Designing a minibinder against ribosome maturation factor RimM

The target is bacterial ribosome maturation factor RimM: MLLPSLENGLCLKSWNNLLEKNSIVQIGKIVGVHGLKGTLKVYPYSDDFVSLFKPGIFLLLRSSNKLEKSYEVNWVKPYKRLILVSLNQIRNRNLAEELAGYEFFINKSELPELDWGTYYWSDIIGLSVYTTADKYVGIVESIIPTGSNDVYVVKDSDRDHENEILIPALESVVLRIDLELKTIRVNLPDGL

The starting binder, and first parent sequence, is: QRLTEEEAQRIADEIMALLVDAARSGKGFAEANRAALALFKILKDNGFDYSNEQRGPRSRISQ

Computed backbone of the complex, before any changes:
Amino acid sequence: MLLPSLENGLCLKSWNNLLEKNSIVQIGKIVGVHGLKGTLKVYPYSDDFVSLFKPGIFLLLRSSNKLEKSYEVNWVKPYKRLILVSLNQIRNRNLAEELAGYEFFINKSELPELDWGTYYWSDIIGLSVYTTADKYVGIVESIIPTGSNDVYVVKDSDRDHENEILIPALESVVLRIDLELKTIRVNLPDGL
Amino acid sequence: QRLTEEEAQRIADEIMALLVDAARSGKGFAEANRAALALFKILKDNGFDYSNEQRGPRSRISQ
Repeated sequence: MLLPSLENGLCLKSWNNLLEKNSIVQIGKIVGVHGLKGTLKVYPYSDDFVSLFKPGIFLLLRSSNKLEKSYEVNWVKPYKRLILVSLNQIRNRNLAEELAGYEFFINKSELPELDWGTYYWSDIIGLSVYTTADKYVGIVESIIPTGSNDVYVVKDSDRDHENEILIPALESVVLRIDLELKTIRVNLPDGL
Repeated sequence: QRLTEEEAQRIADEIMALLVDAARSGKGFAEANRAALALFKILKDNGFDYSNEQRGPRSRISQ
């Protein structure tokens, strides 16, 4: 049996998080190389993810959703709509160019805590949706962002002629999201 | 004859705004839902799929 190097509580919590299928989050993509010293042009998938690229932080880098290697951030700098990221292990342009198209990700446990009423979409996809009367609506299959509101696409795949339902992420409609029970409680207008 | 990305985005924004308005008012939500799903499917069939296209990884419950 292969275990992490330490058993005094530290590795056990990290080990359990790593065993969960939804334990990683993609936070940016390498879209090019800047200069001759291996600096990467990175498109952060969210303005909120920019702060995760900090000196001394280890980020995972992969292509095609395969787990690759851990890299330590050396420095980060704004660059137009992108960020420039230097990695301690990537010291020249040739090495950096091999990473074009790769994606950065981190463990979900390393994401900053969110304000009330704000959730990572990776936590919302797959949740079971119920009405206030305990009627099962379906599972969140995807999210459609809009200018001011997200809309959850909820589908009950167990029904042959089953329709999708679009549920706007409004306080009057989405009453509770319970990440431990993996459920969403909704108040649907018109008795939907 | 062919939708541009700008036209498709405008249509998608209008569809979702109608759905949100129906949800807030409590009137016509079922009809708005059916119309939005139909139009979203047309957009998707024409190469414009807006599901999971987010500026950020976060979804906020709005007022």

All structures and binding effects described here are computed predictions, not measurements.

Is E53P+Q54G+P57R a gain, a loss or neutral for predicted binding? Neutral. Binder positions 53 and 54, in a loop, make little contact before or after. Arg57 keeps the backbone hydrogen bond that Pro57 makes with target Trp121, and rests against that tryptophan instead of Tyr120. A new salt bridge from binder Arg60 to target Asp115 brings no net benefit, and the parent sequence stays.

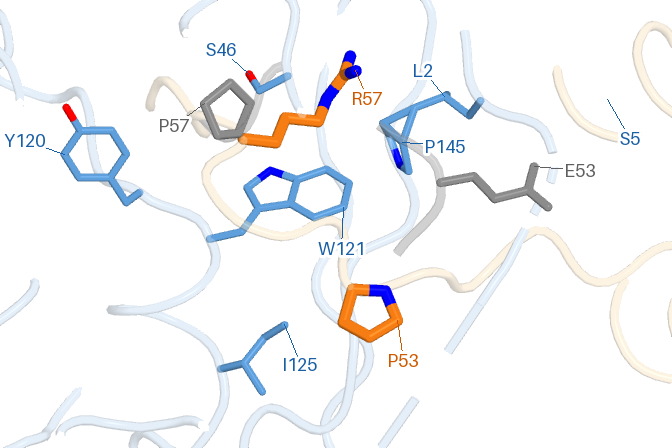
P57R and E53P with target Tyr120, Trp121 and Pro145; old side chains are gray, new ones orange and target residues blue. The close-ups each come from a single predicted structure, whose polar contacts are dashed; the discussion ignores those that don't recur across predictions.

Which way does predicted binding move with R24Q+A36V+S62N? Downward, so the mutations are dropped. The contacts do not explain it. In the binder's first helix, Gln24 lies against target Leu170 as arginine does; in the second, Val36 meets target Leu166 more fully than alanine. Asn62, in the tail, keeps serine's hydrogen bonds to target Ser148, Asn149, Ala169 and Glu171.

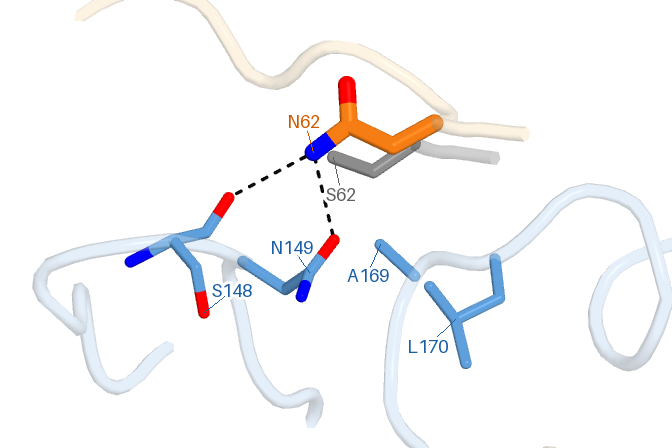
S62N with target Ser148, Asn149, Ala169 and Leu170.

With N52D+E53Q+R55N, is modelled binding tightened or loosened? Seemingly neither, and the parent sequence stands. In the binder's loop, Asp52 loses asparagine's backbone hydrogen bond to target Ile143, while Gln53 settles against target Trp121 and Pro145, where glutamate only grazes the proline. Position 55 stays marginal. Binder Gly28 also loses its bond to target Asp190. These small changes may offset one another.

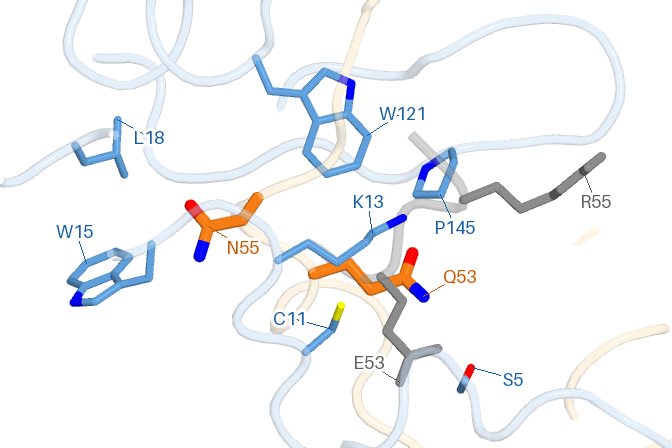
R55N and E53Q with target Trp121 and Pro145, the old binder overlaid on the new pose.

Does L19K+N33F+Y50F count as a predicted gain, loss or neither? A large loss, with no reliable placement of the binder, and it is discarded. In the parent sequence, Leu19 of the first helix sits against target Val151, Leu166 and Pro168, a nonpolar patch likely to resist a charged lysine. Asn33 of the second helix hydrogen-bonds to the backbone of target Leu166, which a phenylalanine side chain cannot do. Binder Tyr50 makes only glancing contact. The two helix mutations are plausible causes, but neither is tested alone.

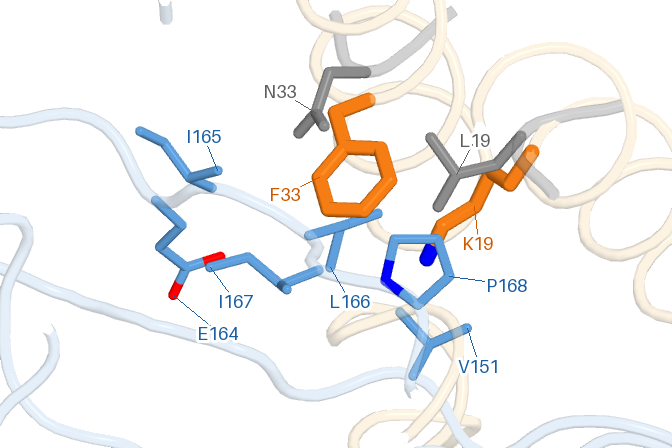
N33F and L19K overlaid on the earlier design's pose, with target Val151, Leu166 and Pro168.

In which direction does N52K+E53P+R60K shift computed binding? In neither, so nothing is carried forward. Binder Lys52 gives up the backbone bond to target Ile143, Pro53 is as peripheral as glutamate, and Lys60, like arginine, only skims target Gly117 and Thr118. Elsewhere, binder Phe40 reaches target Leu166 and binder Arg55 bonds to target Gln26. The Ile143 bond again appears dispensable.

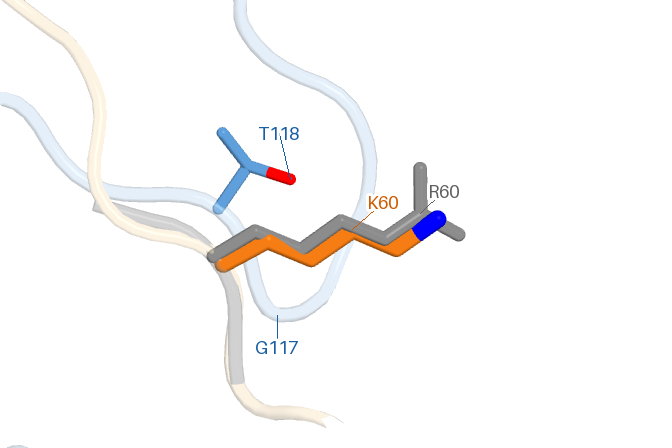
R60K with target Gly117 and Thr118.

Is F29S expected to tighten or loosen binding? To tighten it, and this design becomes the parent sequence. Phe29, in the binder's second helix, lies against target Pro168, Pro189 and Leu192, with a backbone bond to Asp190. Serine keeps only the Pro189 and Leu192 contacts, but the pose shifts. Binder Asp13 now hydrogen-bonds to the backbone of target Gly147, and binder Ile15 and Met16 meet target Val151 and Asn149, respectively, although binder residues 20, 24 and 28 lose contacts. The benefit probably comes from reseating the first helix rather than from serine's own interactions.

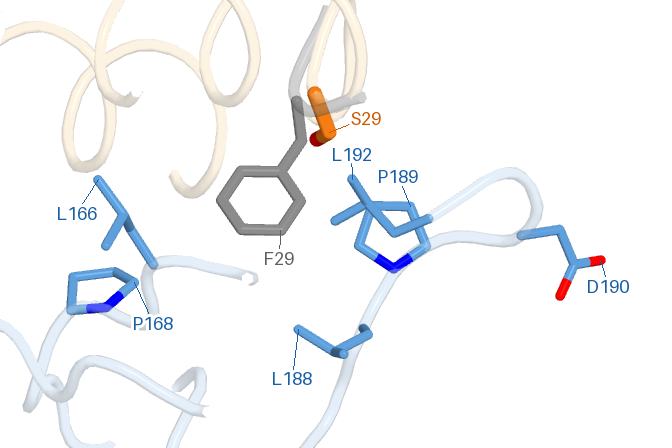
F29S with target Pro168, Pro189, Asp190 and Leu192.

How should S29F+F40Y+R60K be classed: predicted gain, loss or neutral? Neutral, so Ser29 stays. The restored binder Phe29 recovers target Pro168 and the Asp190 bond, and also reaches Leu188. Tyr40, in the second helix, covers target Ile144, Val153 and Leu166 just as phenylalanine does, while Lys60 lacks Arg60's backbone bond to target Asn149. In this company, at least, a ring at position 29 carries no net penalty.

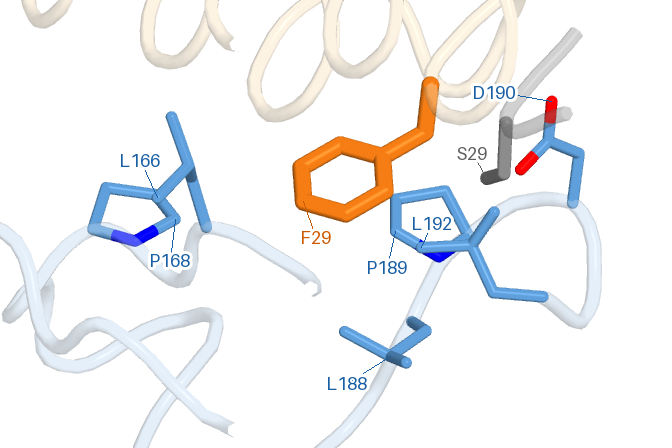
S29F with target Pro168, Leu188, Pro189, Asp190 and Leu192.

Does modelled binding go up or down with S29F+P57R+Q63E? Down, and the parent sequence is retained. Binder Arg57 contacts target Trp121 as proline does, and terminal Glu63, like glutamine, only brushes target Leu170 and Glu171. Binder Phe29 regains target Pro168, but the pose moves: binder Val20 and Ala23 gain contacts, while Ile15 loses target Val151 and Met16 loses target Asn149 and Pro168. This partial undoing of the first helix's new seating may account for the decline.

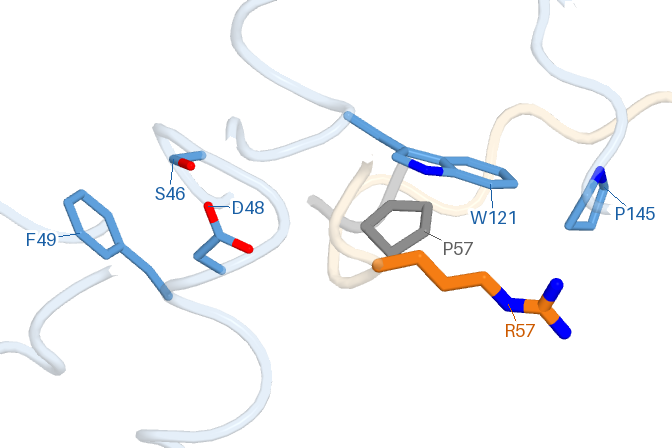
P57R with target Ser46, Trp121 and Pro145.

With M16G+S29F+Q63E, is predicted binding tighter or looser? Tighter, by the look of it, and all three mutations enter the parent sequence. Met16, in the first helix, presses against target Thr146, Asn149, Val151, Pro168 and Leu170; glycine hardly touches the target. Yet binder Gln9 gains a hydrogen bond to the backbone of target Pro145, Phe29 regains target Pro168, and the backbones of binder Gly28 and Phe29 both bond to target Asp190. Glu63 remains peripheral.

Glycine usually destabilizes a helix, but removing bulk here may let both helices fit at once. S29F and Q63E also occur in the preceding design, which points toward M16G, though that design carries P57R too, so the credit is uncertain.

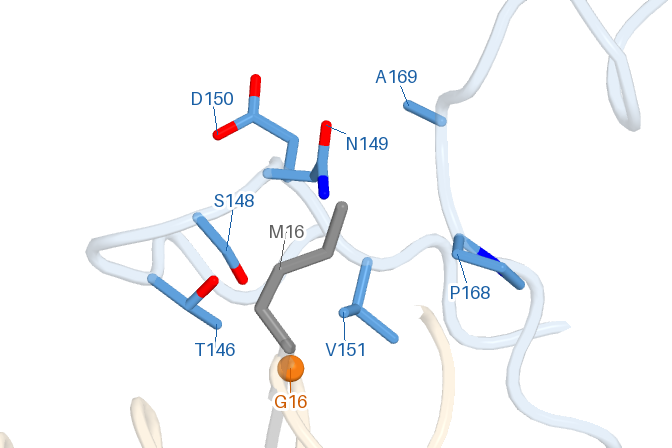
M16G with target Thr146, Ser148, Asn149, Val151 and Pro168.

Gain, loss or neutral: what is predicted for A30E+G56S+R60L? Neutral, and they are not adopted. Binder Glu30 keeps alanine's backbone bond to target Asp190 and adds contact with Leu192, while position 56 stays marginal. Unlike the loosely placed arginine, Leu60 nestles against target Tyr119, Ala169, Val174 and Ile177 and bonds through its backbone to Gly117. Binder Ile61 loses that same bond, however, so leucine seems largely to take over a site that is already served.

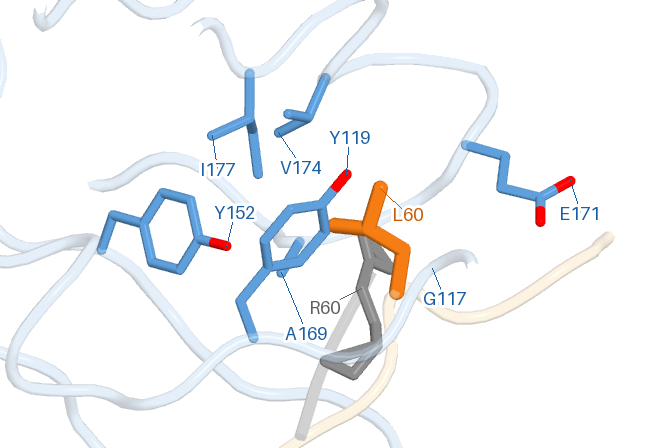
R60L with target Gly117, Tyr119, Ala169, Val174 and Ile177, the old binder overlaid on the new pose.

Which direction does computed binding take with K44R? There is no real change, and lysine stays. Either side chain reaches from the binder's second helix to form a salt bridge with target Glu164, so the two positive charges appear interchangeable.

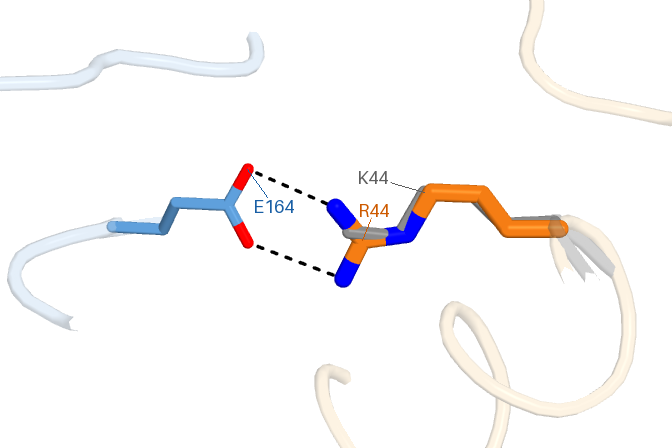
K44R with target Glu164, the old binder overlaid on the new pose.

Does K27R tighten or loosen the predicted binding? Apparently neither, and it is set aside. Lys27, in the loop between the binder's helices, only grazes target Asp190, and arginine finds no lasting partner. Despite the opposite charges, no salt bridge forms with either.

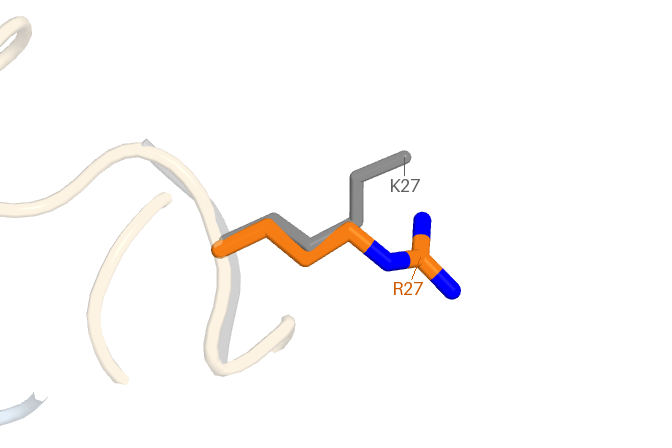
K27R, the old binder overlaid on the new pose, with no target residue near enough to draw.

Is E53I a gain, a loss or neutral in the prediction? Neutral, leaving the parent sequence unchanged. Binder Glu53 has no persistent contact, and isoleucine merely brushes target Trp121. A nonpolar side chain presumably offers little where it remains mostly unburied.

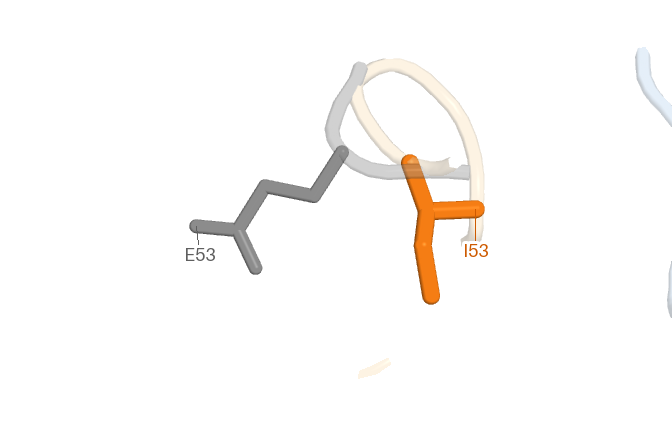
E53I, the old binder overlaid on the new pose, with no target residue near enough to draw.

Where does G56I move expected binding? Neither up nor down, so glycine remains. Binder Gly56 skims target Tyr45 and Trp121, whereas isoleucine lies against target Val25, Lys108 and Tyr120. Neighboring binder Pro57 trades contact with target Ser46 for a backbone bond to Trp121. The loop seems to rearrange without finding a better fit.

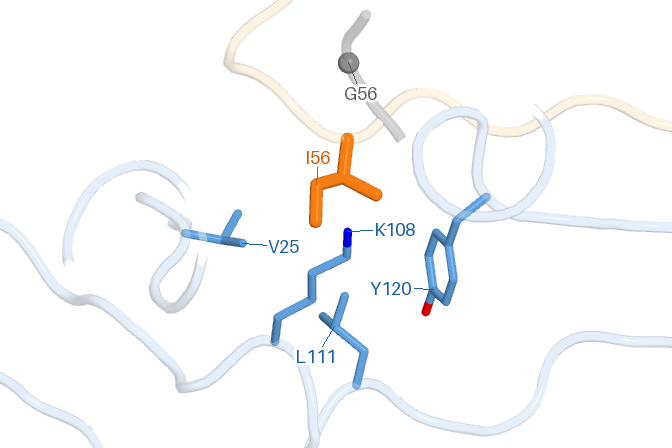
G56I with target Val25, Lys108 and Tyr120, the old binder overlaid on the new pose.

With I61V, is modelled binding tightened or loosened? Neither, it seems, and isoleucine is kept. In the binder's tail, the shorter valine preserves the backbone bond to target Gly117 and the contacts with Leu170, Glu171 and Val174, but gives up Tyr119, Ala169 and Ile177. What it retains is apparently enough.

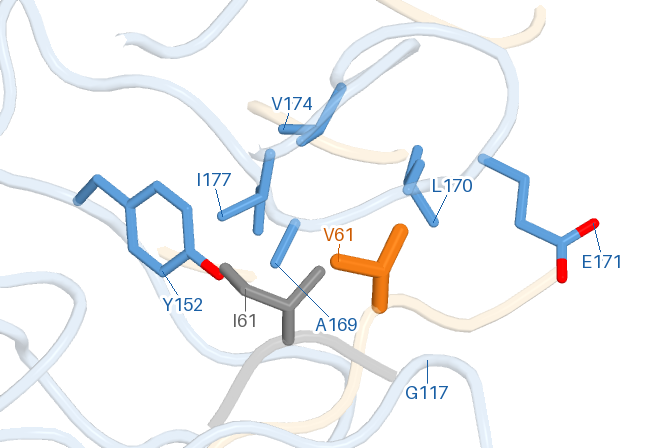
I61V with target Gly117, Ala169, Leu170, Glu171, Val174 and Ile177.

Would A36L+L37Q+R55D be labelled a predicted gain, loss or neutral? A large loss, so it is rejected. In the second helix, Leu36 reaches target Leu166 no better than alanine. Gln37 keeps leucine's contacts with target Glu164 and Leu166 and adds a hydrogen bond to the Glu164 backbone, but puts a polar amide against a nonpolar side chain. Asp55 loses arginine's faint contact with target Trp121, and binder Ile15 leaves target Val151. Polarity at 37 or crowding at 36 could be responsible; this design cannot separate the mutations.

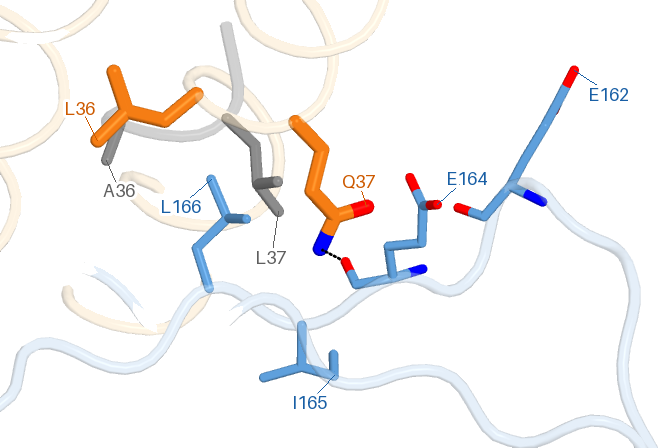
L37Q and A36L with target Glu164, Ile165 and Leu166.

What direction does predicted binding take with R58W? None to speak of, and arginine stays. Binder Arg58 only brushes the target, whereas tryptophan spreads over target Asp48, Phe49, Leu114, Thr118 and Tyr120 and forms a backbone bond to Trp121. The contacts do not explain why this broader footprint brings no benefit.

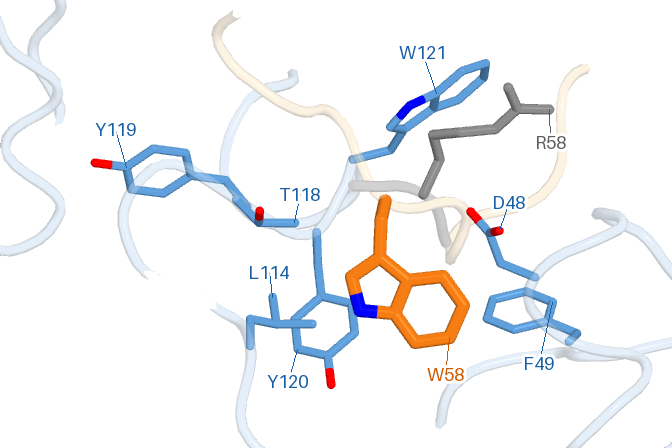
R58W with target Asp48, Phe49, Leu114, Thr118, Tyr120 and Trp121, the old binder overlaid on the new pose.

The best design overall comes from M16G+S29F+Q63E. With Phe29 restored, it differs from the start only by M16G+Q63E, yet is predicted to bind far better, with a confidently modelled interface.

Its sequence is: QRLTEEEAQRIADEIGALLVDAARSGKGFAEANRAALALFKILKDNGFDYSNEQRGPRSRISE

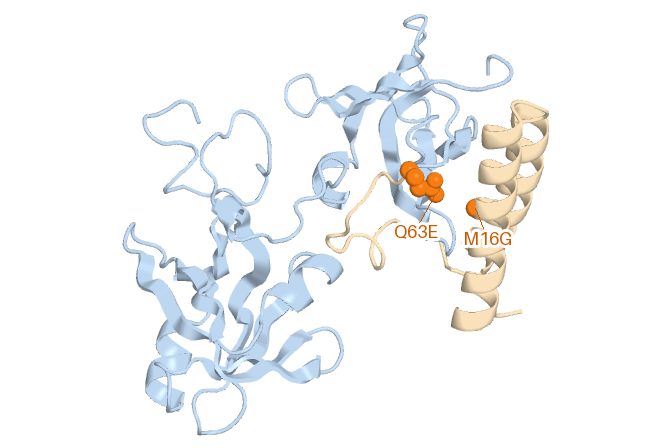
The final complex, with the target pale blue, the binder pale orange and side chains that differ from the start as orange spheres.

What, then, does RimM want from a binder? The predictions favor two helices presenting nonpolar side chains: binder Ile15 and Leu19 at target Val151, Val20 at Leu170, and Leu37 and Phe40 around Leu166. Binder Phe29 covers target Pro168, Pro189 and Leu192, and appears best paired with minimal bulk at position 16; alongside Met16, serine does better as a single change.

Polar binder side chains belong where they have partners: Gln9, Asp13 and Asn33 at the backbones of target Pro145, Gly147 and Leu166, respectively, and lysine or arginine at 44 opposite target Glu164. The backbone of binder residues 28 to 30 holds target Asp190. In the tail, the predictions favor isoleucine or valine at 61, with Ser62 bonding through its backbone to target Ala169 and Glu171.

They argue against charge at 19, an aromatic ring at 33, extra bulk at 36 and polarity at 37, although each is seen only in combination. Adding contacts through binder residues 52 to 60 brings no predicted gain; the seating of the helices appears to matter more.